How can a small protein grip a surface on which greasy and charged side chains sit side by side? The site considered here, on the RNA-polymerase II-associated protein 3-like C-terminal domain-containing protein from Strongyloidea, offers exposed leucine, methionine and phenylalanine among glutamates and arginines. A binder has to cover the first group without stranding the second away from water or a partner.

The target sequence is MEAQSSEDAAVPNEVTQFRVPTTLRQFSKDYRELERLPPENFAKYFLSIPTTIYSSLFGELMETEMVSRLIRGLIKLLESSSVTAAEVSECLLHLADVPRFELLVMFLGDDEKKDLASICLHLTESDAVFIREKYHLEDE

The starting design, an 85-residue helical minibinder, is GPEAIVARARRVAAAGAERGDPDGVIEHVDASIRVLDKELLAAMKRLHALRRSGDGDREEERRLERRVAYLAPLVKVLLRLLRDA

Predicted structure:
Amino acid sequence: MEAQSSEDAAVPNEVTQFRVPTTLRQFSKDYRELERLPPENFAKYFLSIPTTIYSSLFGELMETEMVSRLIRGLIKLLESSSVTAAEVSECLLHLADVPRFELLVMFLGDDEKKDLASICLHLTESDAVFIREKYHLEDE
Amino acid sequence: GPEAIVARARRVAAAGAERGDPDGVIEHVDASIRVLDKELLAAMKRLHALRRSGDGDREEERRLERRVAYLAPLVKVLLRLLRDA
């Protein structure tokens, strides 16, 4: 009676290869998979995207739910020291260049604002001031 | 108006899915979102300004609240069409 090798069956679920997206369609396709994984996976993927292409890459696709997921993932990565404060600052500041950003921010709820305030505690005071302003955290 | 924009976007998405033309769908739906987002953002900004000023114009505040409640679900439909393209 041969025993099954269960070790091989356990590995594939955590290894999904994501390349830096070059099109809105690729980003959307990747997001469908990433939204089924822990939020830190999406945050890591998102941080791989050059900040200079955010506005052209996303077009009108960005939703508040995606921003919420990014924020949740970024906190986790900061707490585990998996990313630097500078990387997070760069991401959040350039996200403000996305065409829908102003609208997205107006729909952020209390949970997202609390999470952003927590992120700001890891950042330089200069960056934290800009992020609080852009994301309307002063209205709490 | 906003409902006609969404109805047209649904037709474009359906036709594009049948033809295998996702780029055409994305282009059209992006444009539709931009139109409704402009209206939605304008309503949200005016509503926010009214609430902060303490003006007490409850008729206008309620009108703007209804406008937001009307537009937001329509934008959600368009966003879904974009994600599914």
């Amino acid at each position: 009676m041969e025993a099954q090798s269960s070790e091989d069956a356990a590995v594939p679920n955590e290894v999904t290869q994501f390349r830096v997206p070059t099109t809105l369609r690729q980003f959307s396709k990747d997001y469908r998979e990433l939204e089924r994984l822990p939020p830190e996976n999406f945050a890591k993927y998102f941080l791989s995207i050059p900040t200079t292409i955010y506005s052209s890459l996303f077009g009108e696709l960005m939703e508040t739910e995606m921003v919420s997921r990014l924020i949740r993932g970024l906190i986790k990565l900061l707490e585990s020291s998996s990313v630097t404060a500078a990387e997070v600052s760069e991401c959040l500041l350039h996200l403000a260049d996305v065409p829908r950003f102003e609208l997205l921010v107006m729909f952020l709820g209390d949970d997202e604002k609390k999470d952003l305030a927590s992120i700001c505690l890891h950042l330089t005071e200069s960056d934290a001031v800009f992020i609080r302003e852009k994301y309307h955290l002063e209205d709490e | 108006g906003p409902e006609a924009i969404v109805a047209r976007a649904r037709r474009v998405a359906a036709a594009g899915a049948e033809r295998g033309d996702p780029d055409g769908v994305i282009e059209h739906v992006d444009a539709s979102i931009r139109v409704l987002d402009k209206e939605l953002l304008a309503a949200m900004k005016r509503l926010h300004a009214l609430r902060r000023s303490g003006d007490g114009d409850r008729e206008e505040e309620r009108r703007l609240e209804r406008r937001v409640a009307y537009l937001a679900p329509l934008v959600k439909v368009l966003l879904r069409l974009l994600r599914d393209a």

All structures and binding effects described here come from computation, and none has been measured. Each round is compared with the parent sequence, meaning the best design up to that point. Mutated residues always belong to the binder, and the partners they touch to the target.

What does L41I/K45R/R52H do to the binder's second helix? Leu41 rests against the target's Glu102 and Leu103, Lys45 forms a salt bridge with Glu102 and touches Met106, and Arg52 has no lasting partner.

Prediction: The variant scores far below the parent sequence and cannot be placed reliably on the target. Isoleucine and arginine preserve the chemistry at their positions but alter the shape, which may matter, though no single mutation can be blamed.

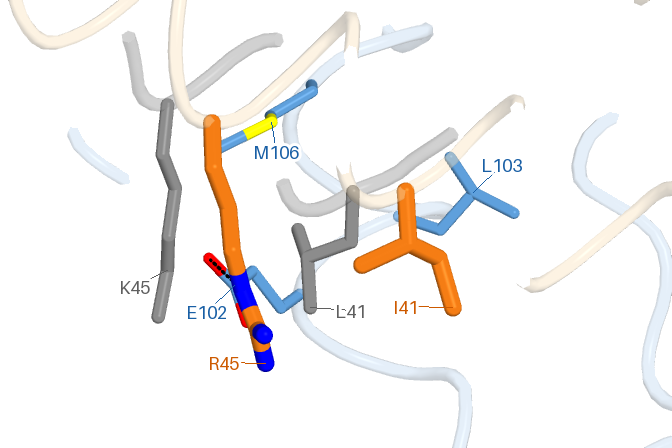
Close-up of K45R and L41I by target Glu102, Leu103 and Met106, with old side chains in gray, new ones in orange and target residues in blue. Throughout, dashed lines are the polar contacts of just the one model drawn; a bond that most other predictions lack is treated as absent in the text.

What follows from D37I/L40Y/K45H? Asp37 pairs with the target's Arg100 and touches Leu103, but lies near the like-charged Glu60. Leu40 covers Leu103 and Phe107, and Lys45 pairs with Glu102.

Prediction: A large loss is predicted, with no dependable bound structure. Giving up both salt bridges while bringing a hydroxyl to a nonpolar patch plausibly outweighs any relief of the repulsion from Glu60.

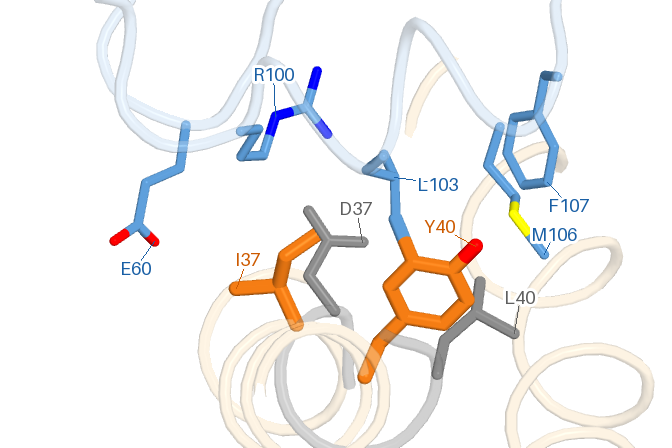
D37I and L40Y beside target Glu60, Arg100, Leu103, Met106 and Phe107.

How does P22Q/L41F/R52Y fare? Pro22 leans on the target's Arg25, Leu41 meets Glu102 and Leu103, and Arg52 makes no consistent contact.

Prediction: It is predicted to bind much worse, and its position on the target is uncertain. A rigid ring at position 41 could crowd the interface, but the other mutations may contribute.

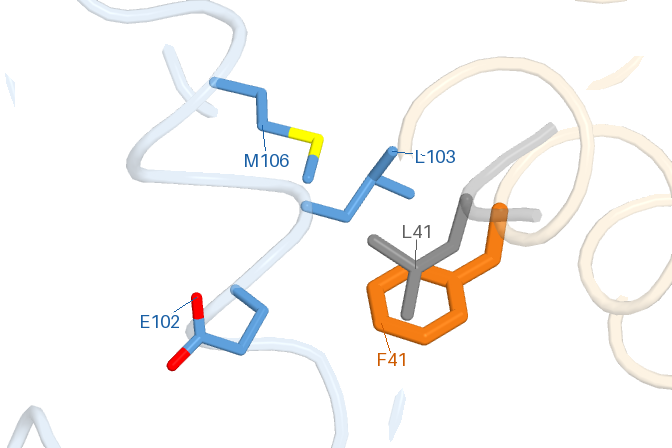
L41F with target Glu102, Leu103 and Met106.

What is the effect of M44K alone? Met44 lies across the target's Met106 and Phe107.

Prediction: The mutation is predicted to be strongly deleterious. Lys44 still touches both residues, while a distant backbone hydrogen bond between binder Arg83 and target Ser28 disappears. A charge beside this greasy patch may be costly in this sequence, but the contacts alone do not explain so large a drop.

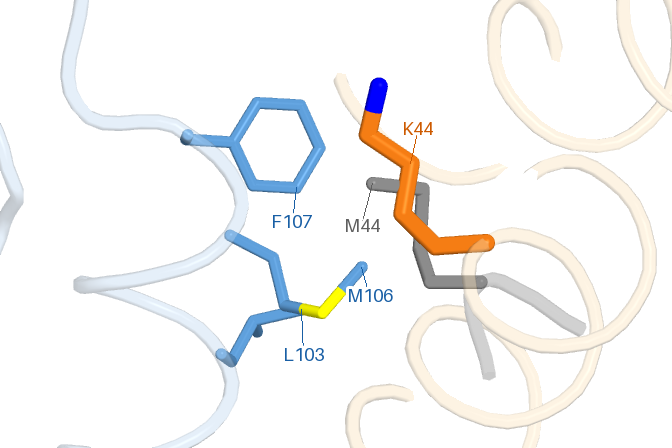
M44K next to target Leu103, Met106 and Phe107.

What about K76S, on the binder's third helix? Lys76 only grazes the target's Glu63.

Prediction: The variant is predicted to bind more weakly. Ser76 finds no regular partner, and binder Arg83 again loses its bond to target Ser28. Even a loosely placed positive charge may be useful near an acidic loop residue.

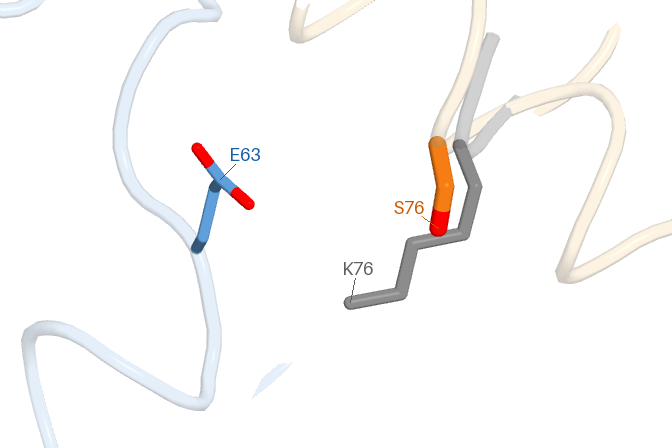
K76S and target Glu63.

What comes of M44F/H48Q/L79M, spanning both helices? Met44 contacts the target's Met106 and Phe107, His48 touches Met106, and Leu79 sits against Leu61, Glu63 and Arg100.

Prediction: This combination scores far below the parent sequence and yields no trustworthy complex. Reshaping two separate packing areas at once may spoil the fit, although the individual effects cannot be separated.

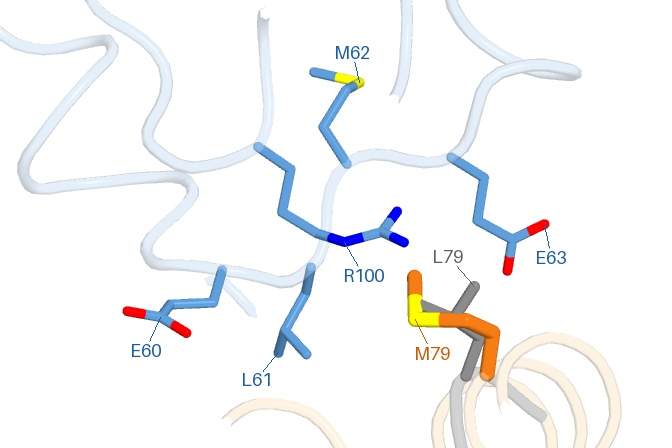
L79M among target Glu60, Leu61, Met62, Glu63 and Arg100.

Where does P22A/L41H/R52N lead? Pro22 touches the target's Arg25, Leu41 lies on Glu102 and Leu103, and Arg52 is without a stable partner.

Prediction: Binding is predicted to be much weaker, with no clear placement. A polar ring may suit Leu103 poorly. Isoleucine, phenylalanine and histidine at position 41 have all appeared in losing variants, but always alongside a mutation of Arg52.

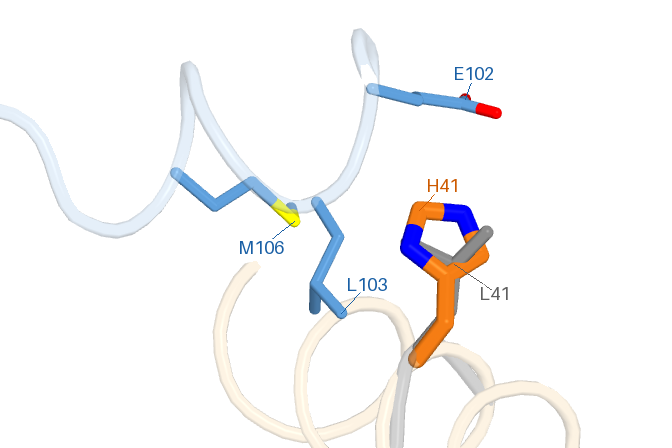
L41H, with the variant laid onto the earlier design's pose, near target Glu102, Leu103 and Met106.

How does the binder respond to D37K/L40Y/M44V? Asp37 sits between the target's Arg100 and Glu60, while Leu40 and Met44 together cover Leu103, Met106 and Phe107.

Prediction: A large predicted loss results, and the bound arrangement is unresolved. Lysine could complement Glu60 but would face a like charge in Arg100. Both variants that replace Asp37 also carry Tyr40, so either position could be responsible.

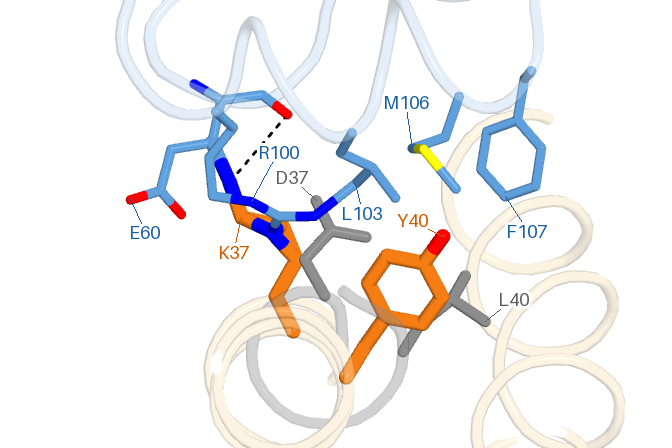
D37K and L40Y with target Glu60, Arg100, Leu103, Met106 and Phe107.

What happens with D30Q/L41V/M44K? Asp30 lies against the target's Glu60, Leu41 against Glu102 and Leu103, and Met44 against Met106 and Phe107.

Prediction: The variant is predicted to bind far more tightly and becomes the parent sequence. Gln30 hydrogen-bonds to the backbone of Glu60, Val41 touches Leu103 but not Glu102, and Lys44 retains both of methionine's partners. Binder Ile33 gains contact with target Arg100, while binder Ile26 leaves Leu24 and binder Lys45 stops packing against Glu102.

Replacing an acid next to Glu60 with a neutral hydrogen-bond donor is an attractive explanation, and the smaller valine may let the helix settle. Neither is tested alone. Since M44K by itself is a large predicted loss, its companions either outweigh it or change its surroundings.

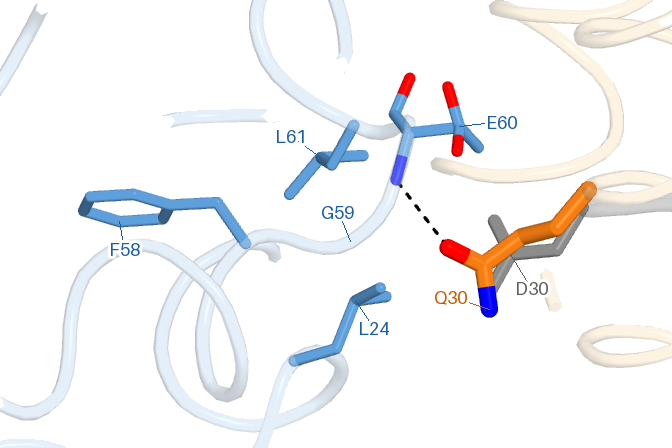
D30Q by target Leu24, Phe58, Gly59, Glu60 and Leu61.

What does H48M do? In the new parent sequence, His48 no longer holds a consistent contact with the target.

Prediction: It is predicted to be beneficial and is carried forward. Met48 packs against the target's Met106. A flexible, nonpolar side chain probably covers this end of the greasy patch better than a polar ring does.

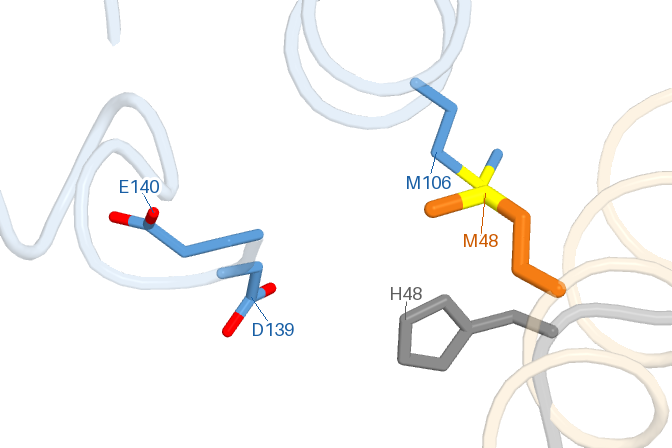
H48M with target Met106, Asp139 and Glu140.

How does K44P compare? Lys44 stretches over the target's Met106 and Phe107.

Prediction: The variant is predicted to bind much worse. Pro44 reaches only Met106, and binder Leu40 also loses Phe107. Proline lacks the backbone NH that a helix needs, so it likely distorts this stretch as well as uncovering the ring.

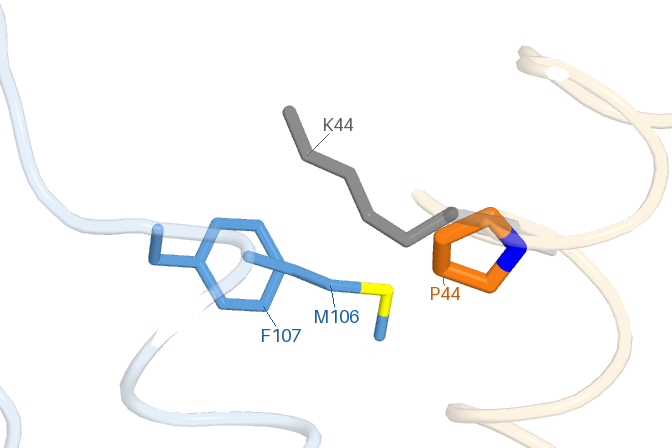
K44P beside target Met106 and Phe107.

What is the result of L82K? Leu82, near the end of the third helix, nestles against the target's Leu24, Glu60 and Leu61.

Prediction: It scores far below the parent sequence, and no reliable complex emerges. Although Glu60 is close, placing a charge between two leucines probably costs more than a salt bridge could repay.

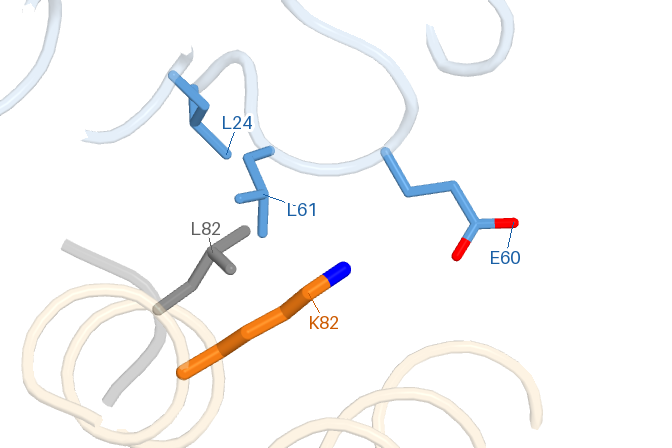
L82K with target Leu24, Glu60 and Leu61.

And L79I? Leu79 now touches the target's Glu63 and Arg100.

Prediction: The mutation is predicted to be about neutral, so the parent sequence stays. Ile79 keeps Glu63 and lets go of Arg100, which suggests that this particular contact contributes little.

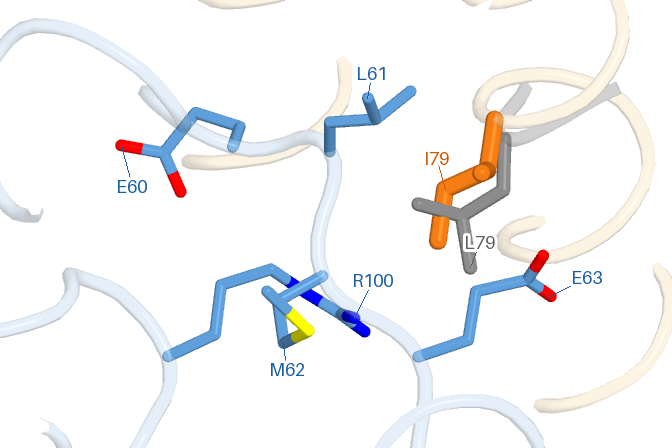
L79I among target Glu60, Leu61, Met62, Glu63 and Arg100.

What does L40P/L82A/A85M bring? Leu40 covers the target's Leu103 and Phe107, Leu82 meets Leu24, Glu60 and Leu61, and the backbone of Ala85 hydrogen-bonds to Arg25.

Prediction: Together they are predicted to be strongly deleterious. Pro40 merely brushes Leu103, Ala82 keeps only Leu61, and Met85 preserves the backbone bond. Binder Gln30 shifts its hydrogen bond off the Glu60 backbone, and binder Ile26 leaves target Arg25. Thinner packing on both nonpolar patches, with a proline inside a helix, is the likely cause.

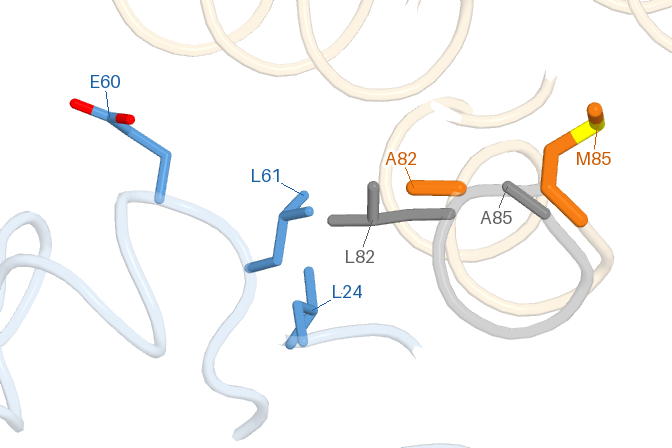
L82A and A85M near target Leu24, Glu60 and Leu61.

How does L40M/K76A/L82R turn out? Leu40 lies on the target's Leu103 and Phe107, Lys76 now forms a salt bridge with Glu63, and Leu82 contacts Leu24, Glu60 and Leu61.

Prediction: Much weaker binding is predicted, without a credible placement. The loss fits the earlier single mutations that remove Lys76 or put a charge at position 82, and it says little about methionine at 40.

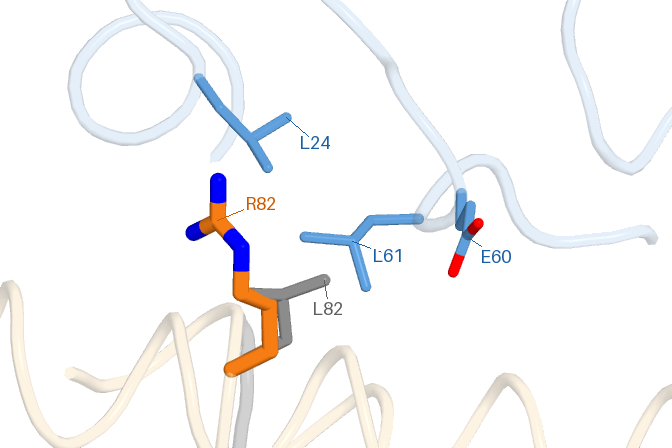
L82R with target Leu24, Glu60 and Leu61.

What about K44M/M48Q/A72V? Lys44 covers the target's Met106 and Phe107, Met48 touches Met106, and Ala72 has no regular partner.

Prediction: The variant scores about level with the parent sequence, which is retained. Met44 keeps both contacts, Gln48 scarcely reaches Met106, and Val72 meets Phe107. Binder Val41 and Val68 lose Met106 and Phe107 respectively, and binder Arg83 loses its backbone bond to target Arg32. Gains and losses may cancel, and lysine at 44 appears not to be essential.

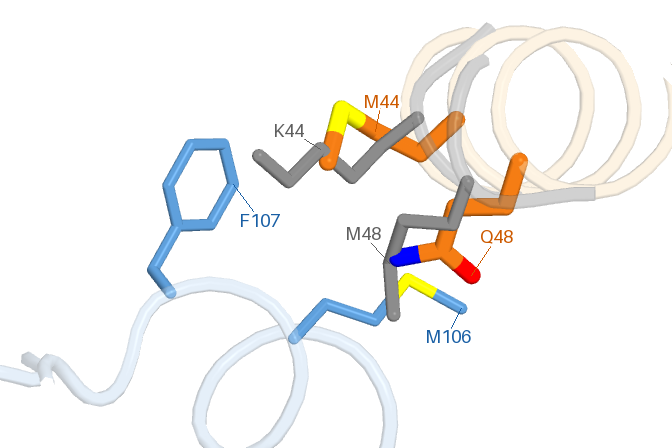
K44M and M48Q by target Met106 and Phe107.

The best design overall carries D30Q/L41V/M44K/H48M. It has a confidently modelled interface and is predicted to bind far better than the starting design.

Its sequence is GPEAIVARARRVAAAGAERGDPDGVIEHVQASIRVLDKELVAAKKRLMALRRSGDGDREEERRLERRVAYLAPLVKVLLRLLRDA

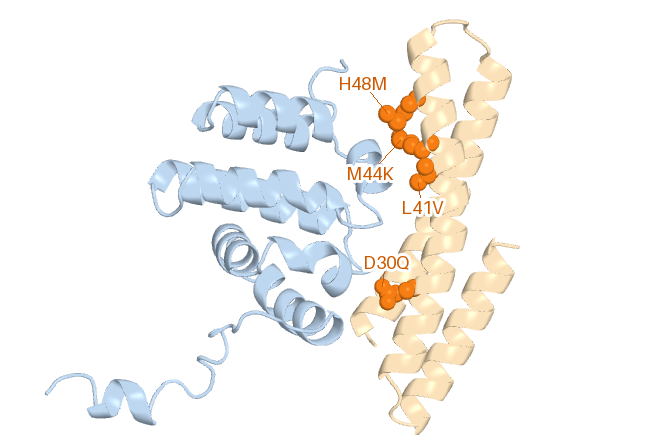
The whole final complex, with the target in pale blue, the binder in pale orange and the side chains that differ from the start as orange spheres.

For this target, the predictions favor a binder that covers two nonpolar patches. The target's Leu103, Met106 and Phe107 are met by binder Leu40, Val41, a long side chain at 44 (lysine or methionine, depending on context) and Met48, whose benefit is seen in isolation. The target's Leu24 and Leu61 call for a substantial nonpolar residue such as leucine at binder position 82, while position 79 accepts leucine or isoleucine.

Around these patches, the favored design places neutral Gln30 by the target's Glu60, though its advantage is seen only in combination. It pairs binder Arg34 with Glu60, Asp37 with Arg100, Lys45 with Glu102, Lys76 with Glu63, and Arg83 with Glu35, Glu63 and Glu65. Of these, only Lys76 is mutated alone. The predictions argue against removing that charge, adding one at 82, or putting proline in the contacting helix and, less directly, against rings at 40 and 41.